# Reading a minibinder interface on a FeoA-like protein

The target is a FeoA-like domain-containing protein from *Helicobacter fennelliae*, a member of a family associated with ferrous iron transport.

Target sequence: MQTPNTKNTALITLDKCKKNHRYTIASIAIPNESLRERFISMGITKGADFTLLYTSLKNLTYSIQINCSQIALRKNEAKLINVVEKLCPNTIKSSHK

Starting minibinder, 87 residues: QKIEFKANIDENEKDLDFRRFVVIMELFVGLRNGEDAEKVIRKYAKEAKKLRSIKDFKKELRKPVKDLPPKAKKEFEKNEHLVEELN

In silico complex, binder last:
Amino acid sequence: MQTPNTKNTALITLDKCKKNHRYTIASIAIPNESLRERFISMGITKGADFTLLYTSLKNLTYSIQINCSQIALRKNEAKLINVVEKLCPNTIKSSHK
Amino acid sequence: QKIEFKANIDENEKDLDFRRFVVIMELFVGLRNGEDAEKVIRKYAKEAKKLRSIKDFKKELRKPVKDLPPKAKKEFEKNEHLVEELN
Repeated sequence: MQTPNTKNTALITLDKCKKNHRYTIASIAIPNESLRERFISMGITKGADFTLLYTSLKNLTYSIQINCSQIALRKNEAKLINVVEKLCPNTIKSSHK
Repeated sequence: QKIEFKANIDENEKDLDFRRFVVIMELFVGLRNGEDAEKVIRKYAKEAKKLRSIKDFKKELRKPVKDLPPKAKKEFEKNEHLVEELN
């Protein structure tokens, strides 16, 4: 509990994520075993890091990237996924070299 | 490095907005992975037409295309008219 960034790590659901921001999956509210197995096969597990890349025009669908996988999620699936934003102290300087 | 595309979807999908988005992302991933642009555009524009989604397909494709590597973006631009021809 030694970092000043802990207050910026509030838990939100994936449907509230910002485009091109990075997050870590903190927990998933799995409603049934079939969906759990599907999420695991797509790489959607606790501790996975991802970036939100795109949303549909109606904000009903989300595209995220985990490693070399790009995954499409419905909004009702995104609402099951609790995430914490990964903040980088150098983000304001990362693009200017 | 090749990107894998994944979605929890089957042939019985009733959510047409989700189905359209999957088609768009499959096209984007194909282009990103260096597949033949004419071939993949024809394939996925036909899928969008089957979903009666050609107008939204073109509109939603603009954002992902901006993120394509320069070579893939150039190949997409050379073949973009194929989407219009299926309209």

The target's site combines a strand edge around Gln70 and Ala72 with a sheet face bearing Tyr54 and Thr61, bordered by Arg38, Lys58 and Arg74. The binder pairs its first strand with that edge and rests its first and third helices against the sheet and a neighbouring loop.

All structures and binding changes here are computed, and none is confirmed by measurement. Each round makes substitutions in the best binder so far, called the reference.

## Round 1: N8L

I'd call N8L a heavy loser for predicted binding. The binder's Asn8 hydrogen-bonds to target Arg38 and Glu77, and through its backbone to Arg74. Leucine still touches target Arg38 and Met42 but makes none of these bonds, suggesting that nonpolar contact alone is a poor replacement here.

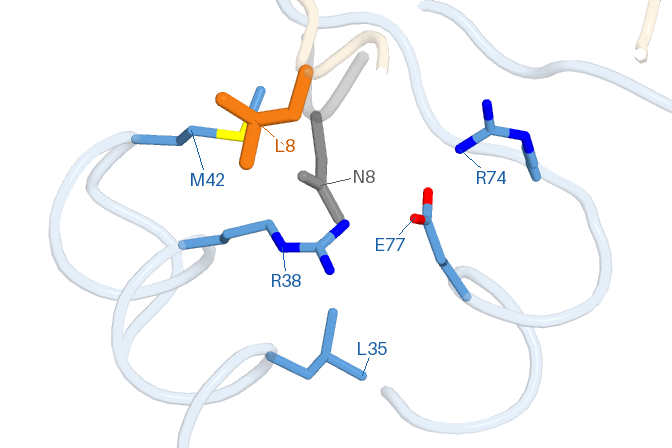
N8L, with the old side chain gray, the new one orange, and target residues including Arg38, Arg74 and Glu77 blue. Here and below, any dashes link polar atoms that lie close in one sampled model; the text counts only contacts that most of the models share.

## Round 2: A7M, I9W, F21L

The predicted affinity conferred by A7M, I9W and F21L trails that of the reference. Binder Phe21 spreads across the target's sheet, whereas leucine no longer reaches Thr55, Tyr62, Ser63 or Ala72. The other two positions only graze the target, so reduced coverage is a plausible cause, though it is not isolated.

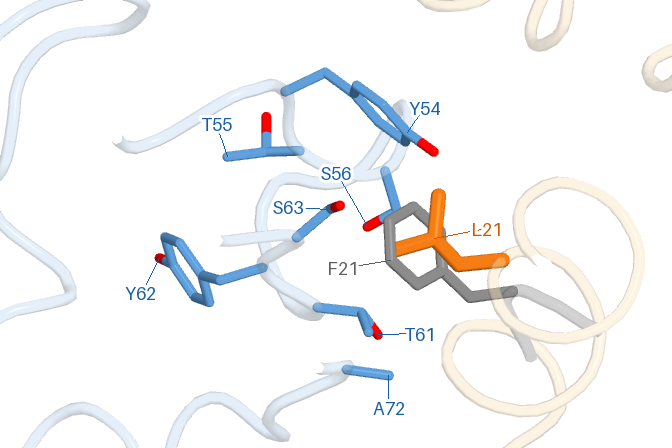
F21L beside target Tyr54, Thr55, Tyr62, Ser63 and Ala72.

## Round 3: E4Q, F5R, F18Q

Together, E4Q, F5R and F18Q make predicted binding much weaker. In the reference, binder Glu4 pairs with the target backbone, while Phe5 and Phe18 both touch target Ala72. Making both rings polar may spoil this patch, but the variant cannot be placed reliably, so its contacts are unknown.

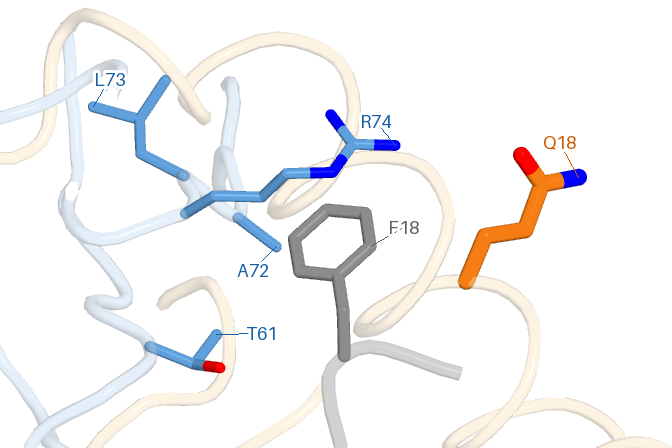
F18Q, overlaid on the reference pose, near target Thr61, Ala72, Leu73 and Arg74.

## Round 4: D17W, F18L, M25I

I'd call D17W, F18L and M25I a losing combination, by a wide predicted margin. They remove the charge that pairs with target Lys58 and reshape side chains lying against target Ala72 and Tyr54. No dependable bound arrangement emerges, and the blame cannot be divided.

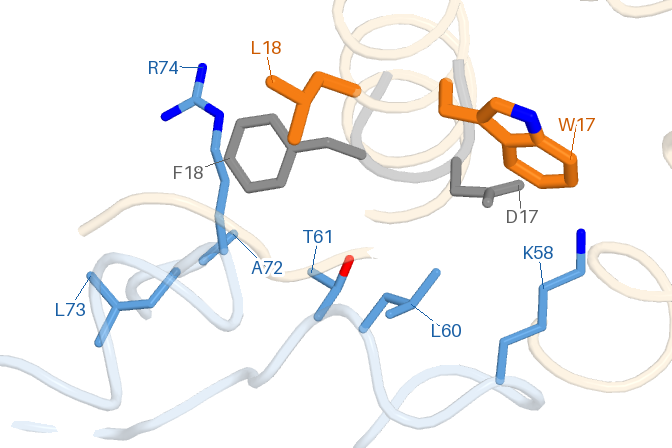
F18L and D17W, overlaid on the reference pose, near target Lys58, Thr61 and Arg74.

## Round 5: I3W, N8Y, P64W

The computed affinity with I3W, N8Y and P64W roughly equals that of the reference, which is retained. Binder Trp3 shifts from target Cys68 to Gln70, and binder Trp64 stays against target Tyr54. Unlike leucine, tyrosine at position 8 keeps the backbone bond to target Arg74. That may explain the tolerance, although the substitutions could offset one another.

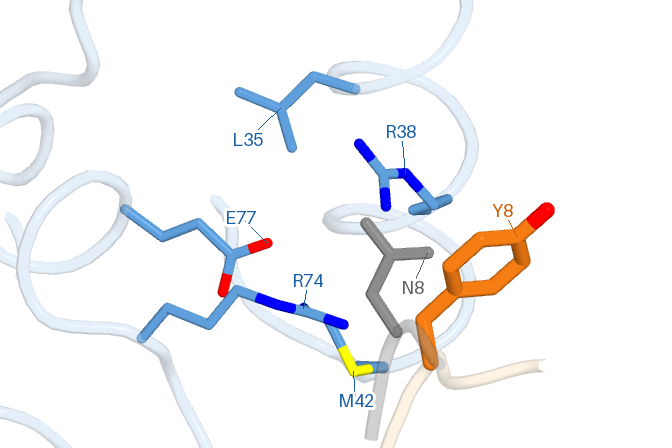
N8Y among target Arg38, Met42, Arg74 and Glu77.

## Round 6: A7R

A7R makes modelled binding weaker. Neither side chain has much contact with the target, but neighbouring binder Lys6 loses its backbone bond to target Ala72. Arginine may disturb the strand pairing more than new contacts elsewhere can repay.

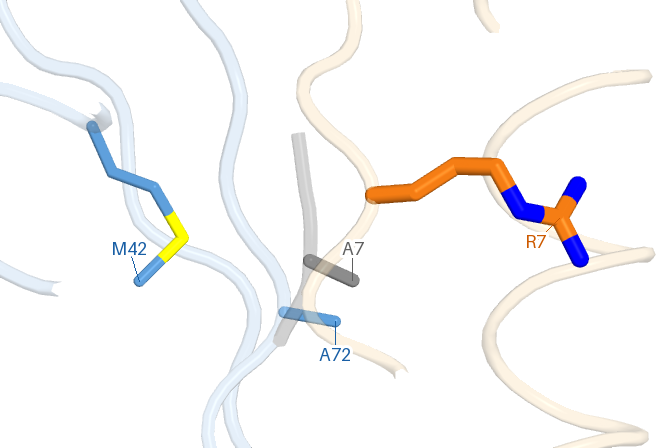
A7R near target Met42 and Ala72.

## Round 7: D17G, F18H, D67E

I'd call D17G, F18H and D67E a major predicted loss. Glycine gives up the salt bridge to target Lys58, histidine loses target Thr61 and Leu73, and glutamate drops the hydrogen bond to target Tyr54. Any of these could contribute.

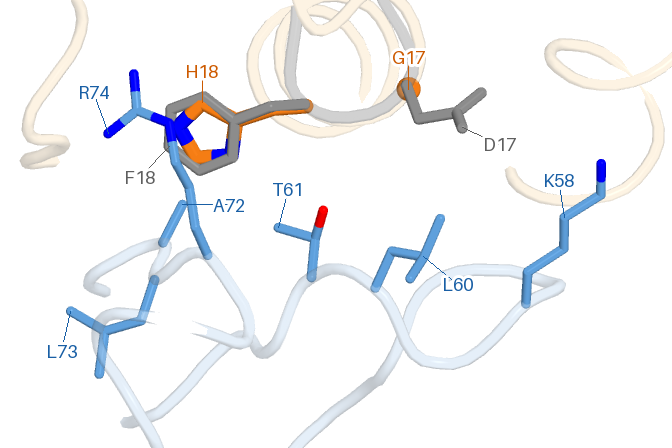
F18H and D17G with target Lys58, Thr61, Ala72 and Arg74.

## Round 8: A7G

The expected affinity conferred by A7G falls far below that of the reference. Position 7 still only brushes the target, yet binder Lys6 and Asn8 lose hydrogen bonds to target Ser69 and Arg38, respectively. Glycine's flexibility may loosen the segment that positions them.

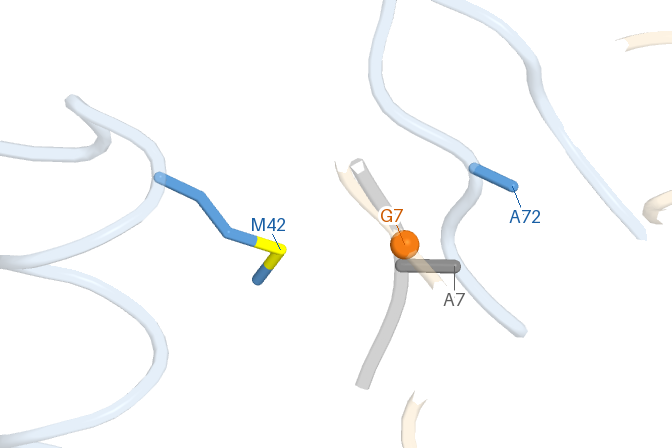
A7G near target Met42 and Ala72.

## Round 9: I3V

I3V leaves predicted binding essentially unchanged and is not kept. The shorter side chain touches target Gln70 in place of Cys68, apparently an even exchange at the end of the paired strand.

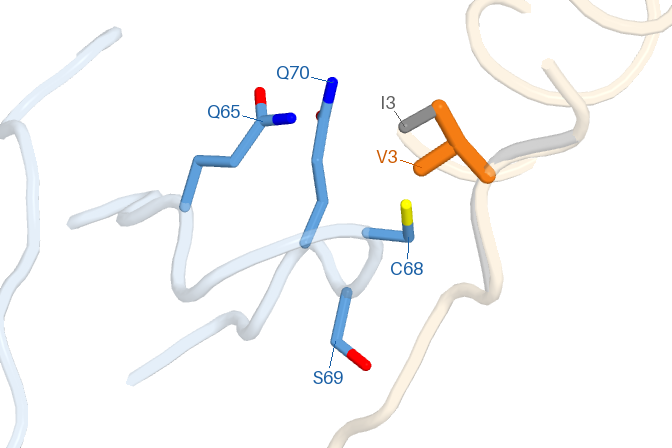
I3V beside target Gln65, Cys68, Ser69 and Gln70.

## Round 10: I3L, F5L, F18A

I'd call the set I3L, F5L and F18A a loser for computed binding. Binder Leu3 preserves contact with target Cys68, but positions 5 and 18 nearly disengage. Binder Met25 gains contact with target Gln70 through Ala72, perhaps too little to make up for two missing rings.

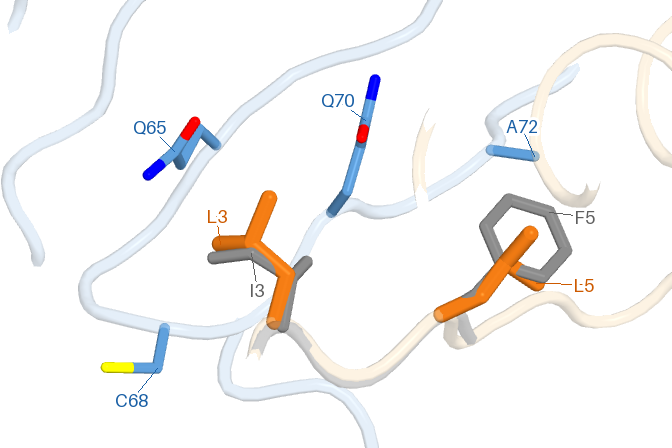
I3L and F5L along target Cys68, Gln70 and Ala72.

## Round 11: F21W

The predicted affinity conferred by F21W exceeds that of the reference. Tryptophan keeps contact with target Tyr54, Thr55, Ser56 and Thr61, gives up Tyr62 and Ala72, and hydrogen-bonds to Ser63. Its broad ring and NH donor plausibly suit a surface rich in hydroxyl groups. This variant becomes the reference.

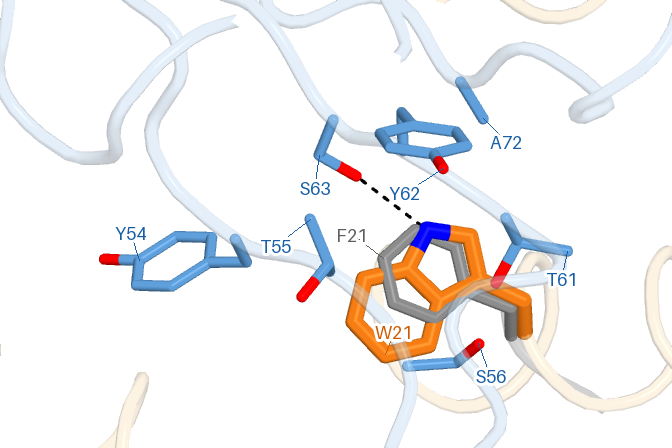
F21W against target Tyr54, Thr55, Ser56, Thr61 and Ser63.

## Round 12: I9Y, D17E, P64N

I9Y, D17E and P64N make modelled binding stronger. Binder Glu17 preserves the salt bridge to target Lys58, while binder Tyr9 has no lasting contact. Asparagine at 64 trades proline's contact with target Tyr54 for a hydrogen bond to the backbone of Thr55. Binder Trp21 also switches its bond from target Ser63 to the backbone of Tyr62. No substitution can be credited alone, and all three enter the reference.

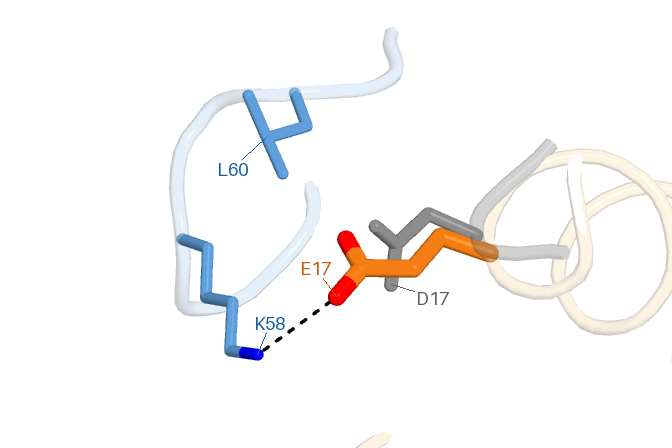
D17E beside target Lys58 and Leu60.

## Round 13: A7L, E13Y, E60Y

I'd call A7L, E13Y and E60Y a large setback for predicted binding. Leucine loses the backbone bond that binder Ala7 now makes to target Arg38. The tyrosines remove position 13's salt bridge to target Arg74 and position 60's bond to the backbone of target Leu57. Added bulk seems a poor trade for these polar links.

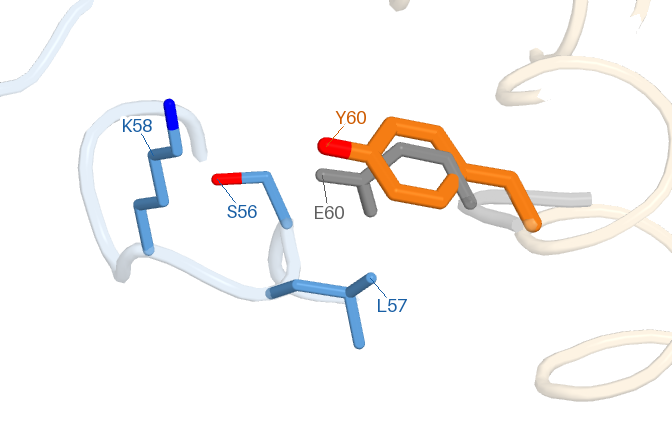
E60Y near target Ser56, Leu57 and Lys58.

## Round 14: M25L, N64Q, L68I

The computed affinity with M25L, N64Q and L68I lags far behind that of the reference. All three positions keep their contacts, leucine adds target Ala72, and glutamine and isoleucine settle against target Tyr54. Binder Lys63 loses a hydrogen bond to target Thr55, but the contacts do not readily explain so large a drop.

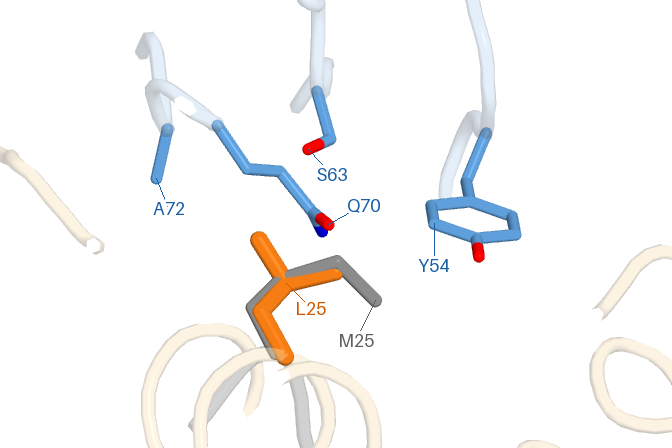
M25L among target Tyr54, Ser63, Gln70 and Ala72.

## Round 15: E17Y

E17Y makes little difference to expected binding, so glutamate stays. Tyrosine replaces the salt bridge to target Lys58 by lying along that loop and hydrogen-bonding to Ser56 and the Lys58 backbone. The two ways of holding the loop appear comparable.

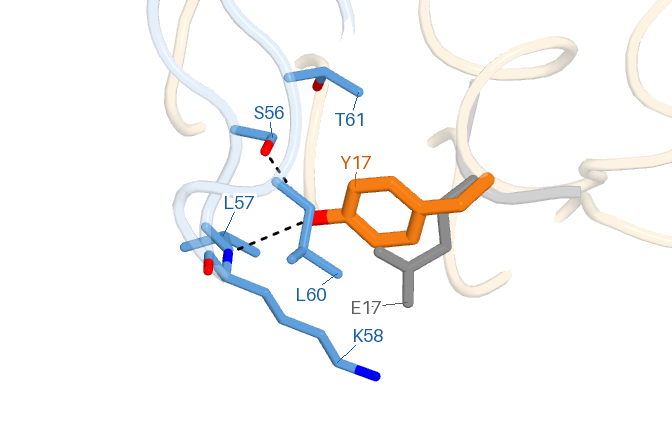
E17Y against target Ser56, Lys58, Leu60 and Thr61.

## Round 16: F18I

I'd call F18I neutral for predicted binding, and it is not carried forward. Isoleucine retains contact with target Arg74 but loses Ala72 and Leu73. A ring is therefore dispensable here in this reference, which cautions against blaming position 18 alone for the earlier combined losses.

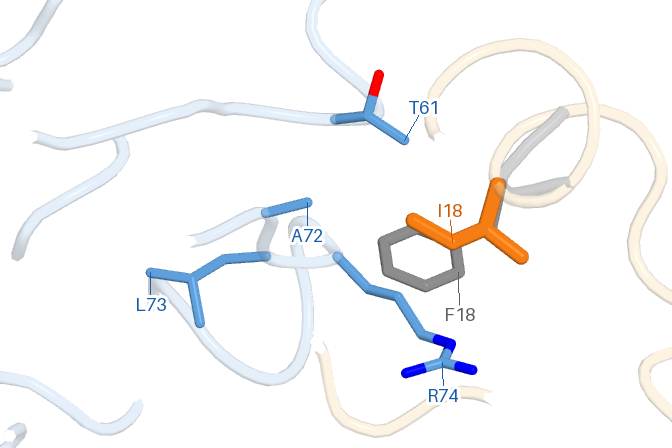
F18I near target Thr61, Ala72, Leu73 and Arg74.

## Round 17: K2P

The modelled affinity conferred by K2P about matches that of the reference, which stands. Lysine and proline both merely skim target Cys68, so there is probably little to gain or lose.

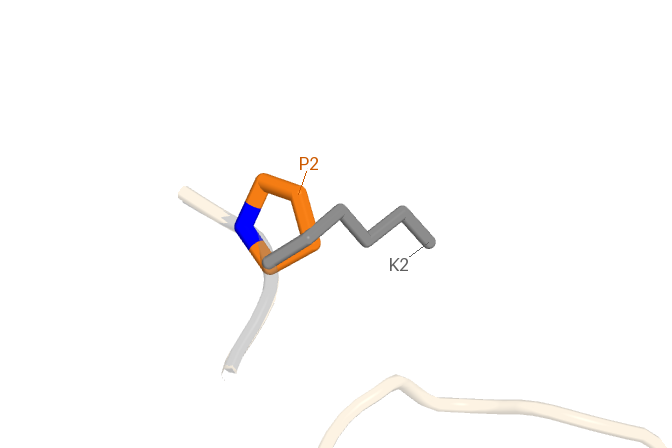
K2P, with no target residue close enough to be drawn.

## What this target wants

The best design comes from round 12. It carries I9Y, D17E, F21W and P64N, and is predicted to bind far better than the starting binder.

Final sequence: QKIEFKANYDENEKDLEFRRWVVIMELFVGLRNGEDAEKVIRKYAKEAKKLRSIKDFKKELRKNVKDLPPKAKKEFEKNEHLVEELN

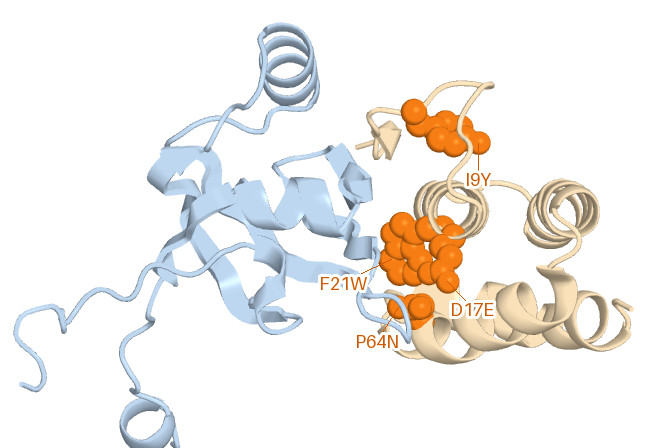
The final complex, with the target pale blue, the binder pale orange and the side chains that differ from the start as orange spheres.

The predictions favor an intact strand pairing, with the backbones of binder Glu4 and Lys6 bonded to target Cys68, Gln70 and Ala72. Alanine suits binder position 7, where both glycine and arginine do harm. Position 8 appears to need a residue that preserves its backbone bond to target Arg74, as asparagine does and leucine does not.

Over the sheet, they favor tryptophan at binder position 21, the only gain traced to a single substitution, flanked by hydrophobic side chains at 18 and 25. At the rim, the best design pairs binder Glu13 and Glu17 with target Arg74 and Lys58, while binder Glu60 and Asn64 bond to the target backbone. Tyrosine serves about equally at 17, and positions 2 and 3 tolerate some change.

The predictions discourage combinations that shrink position 21, remove the rings at both 5 and 18, or shed several polar links at once. Extra contact alone is no guarantee of better predicted binding.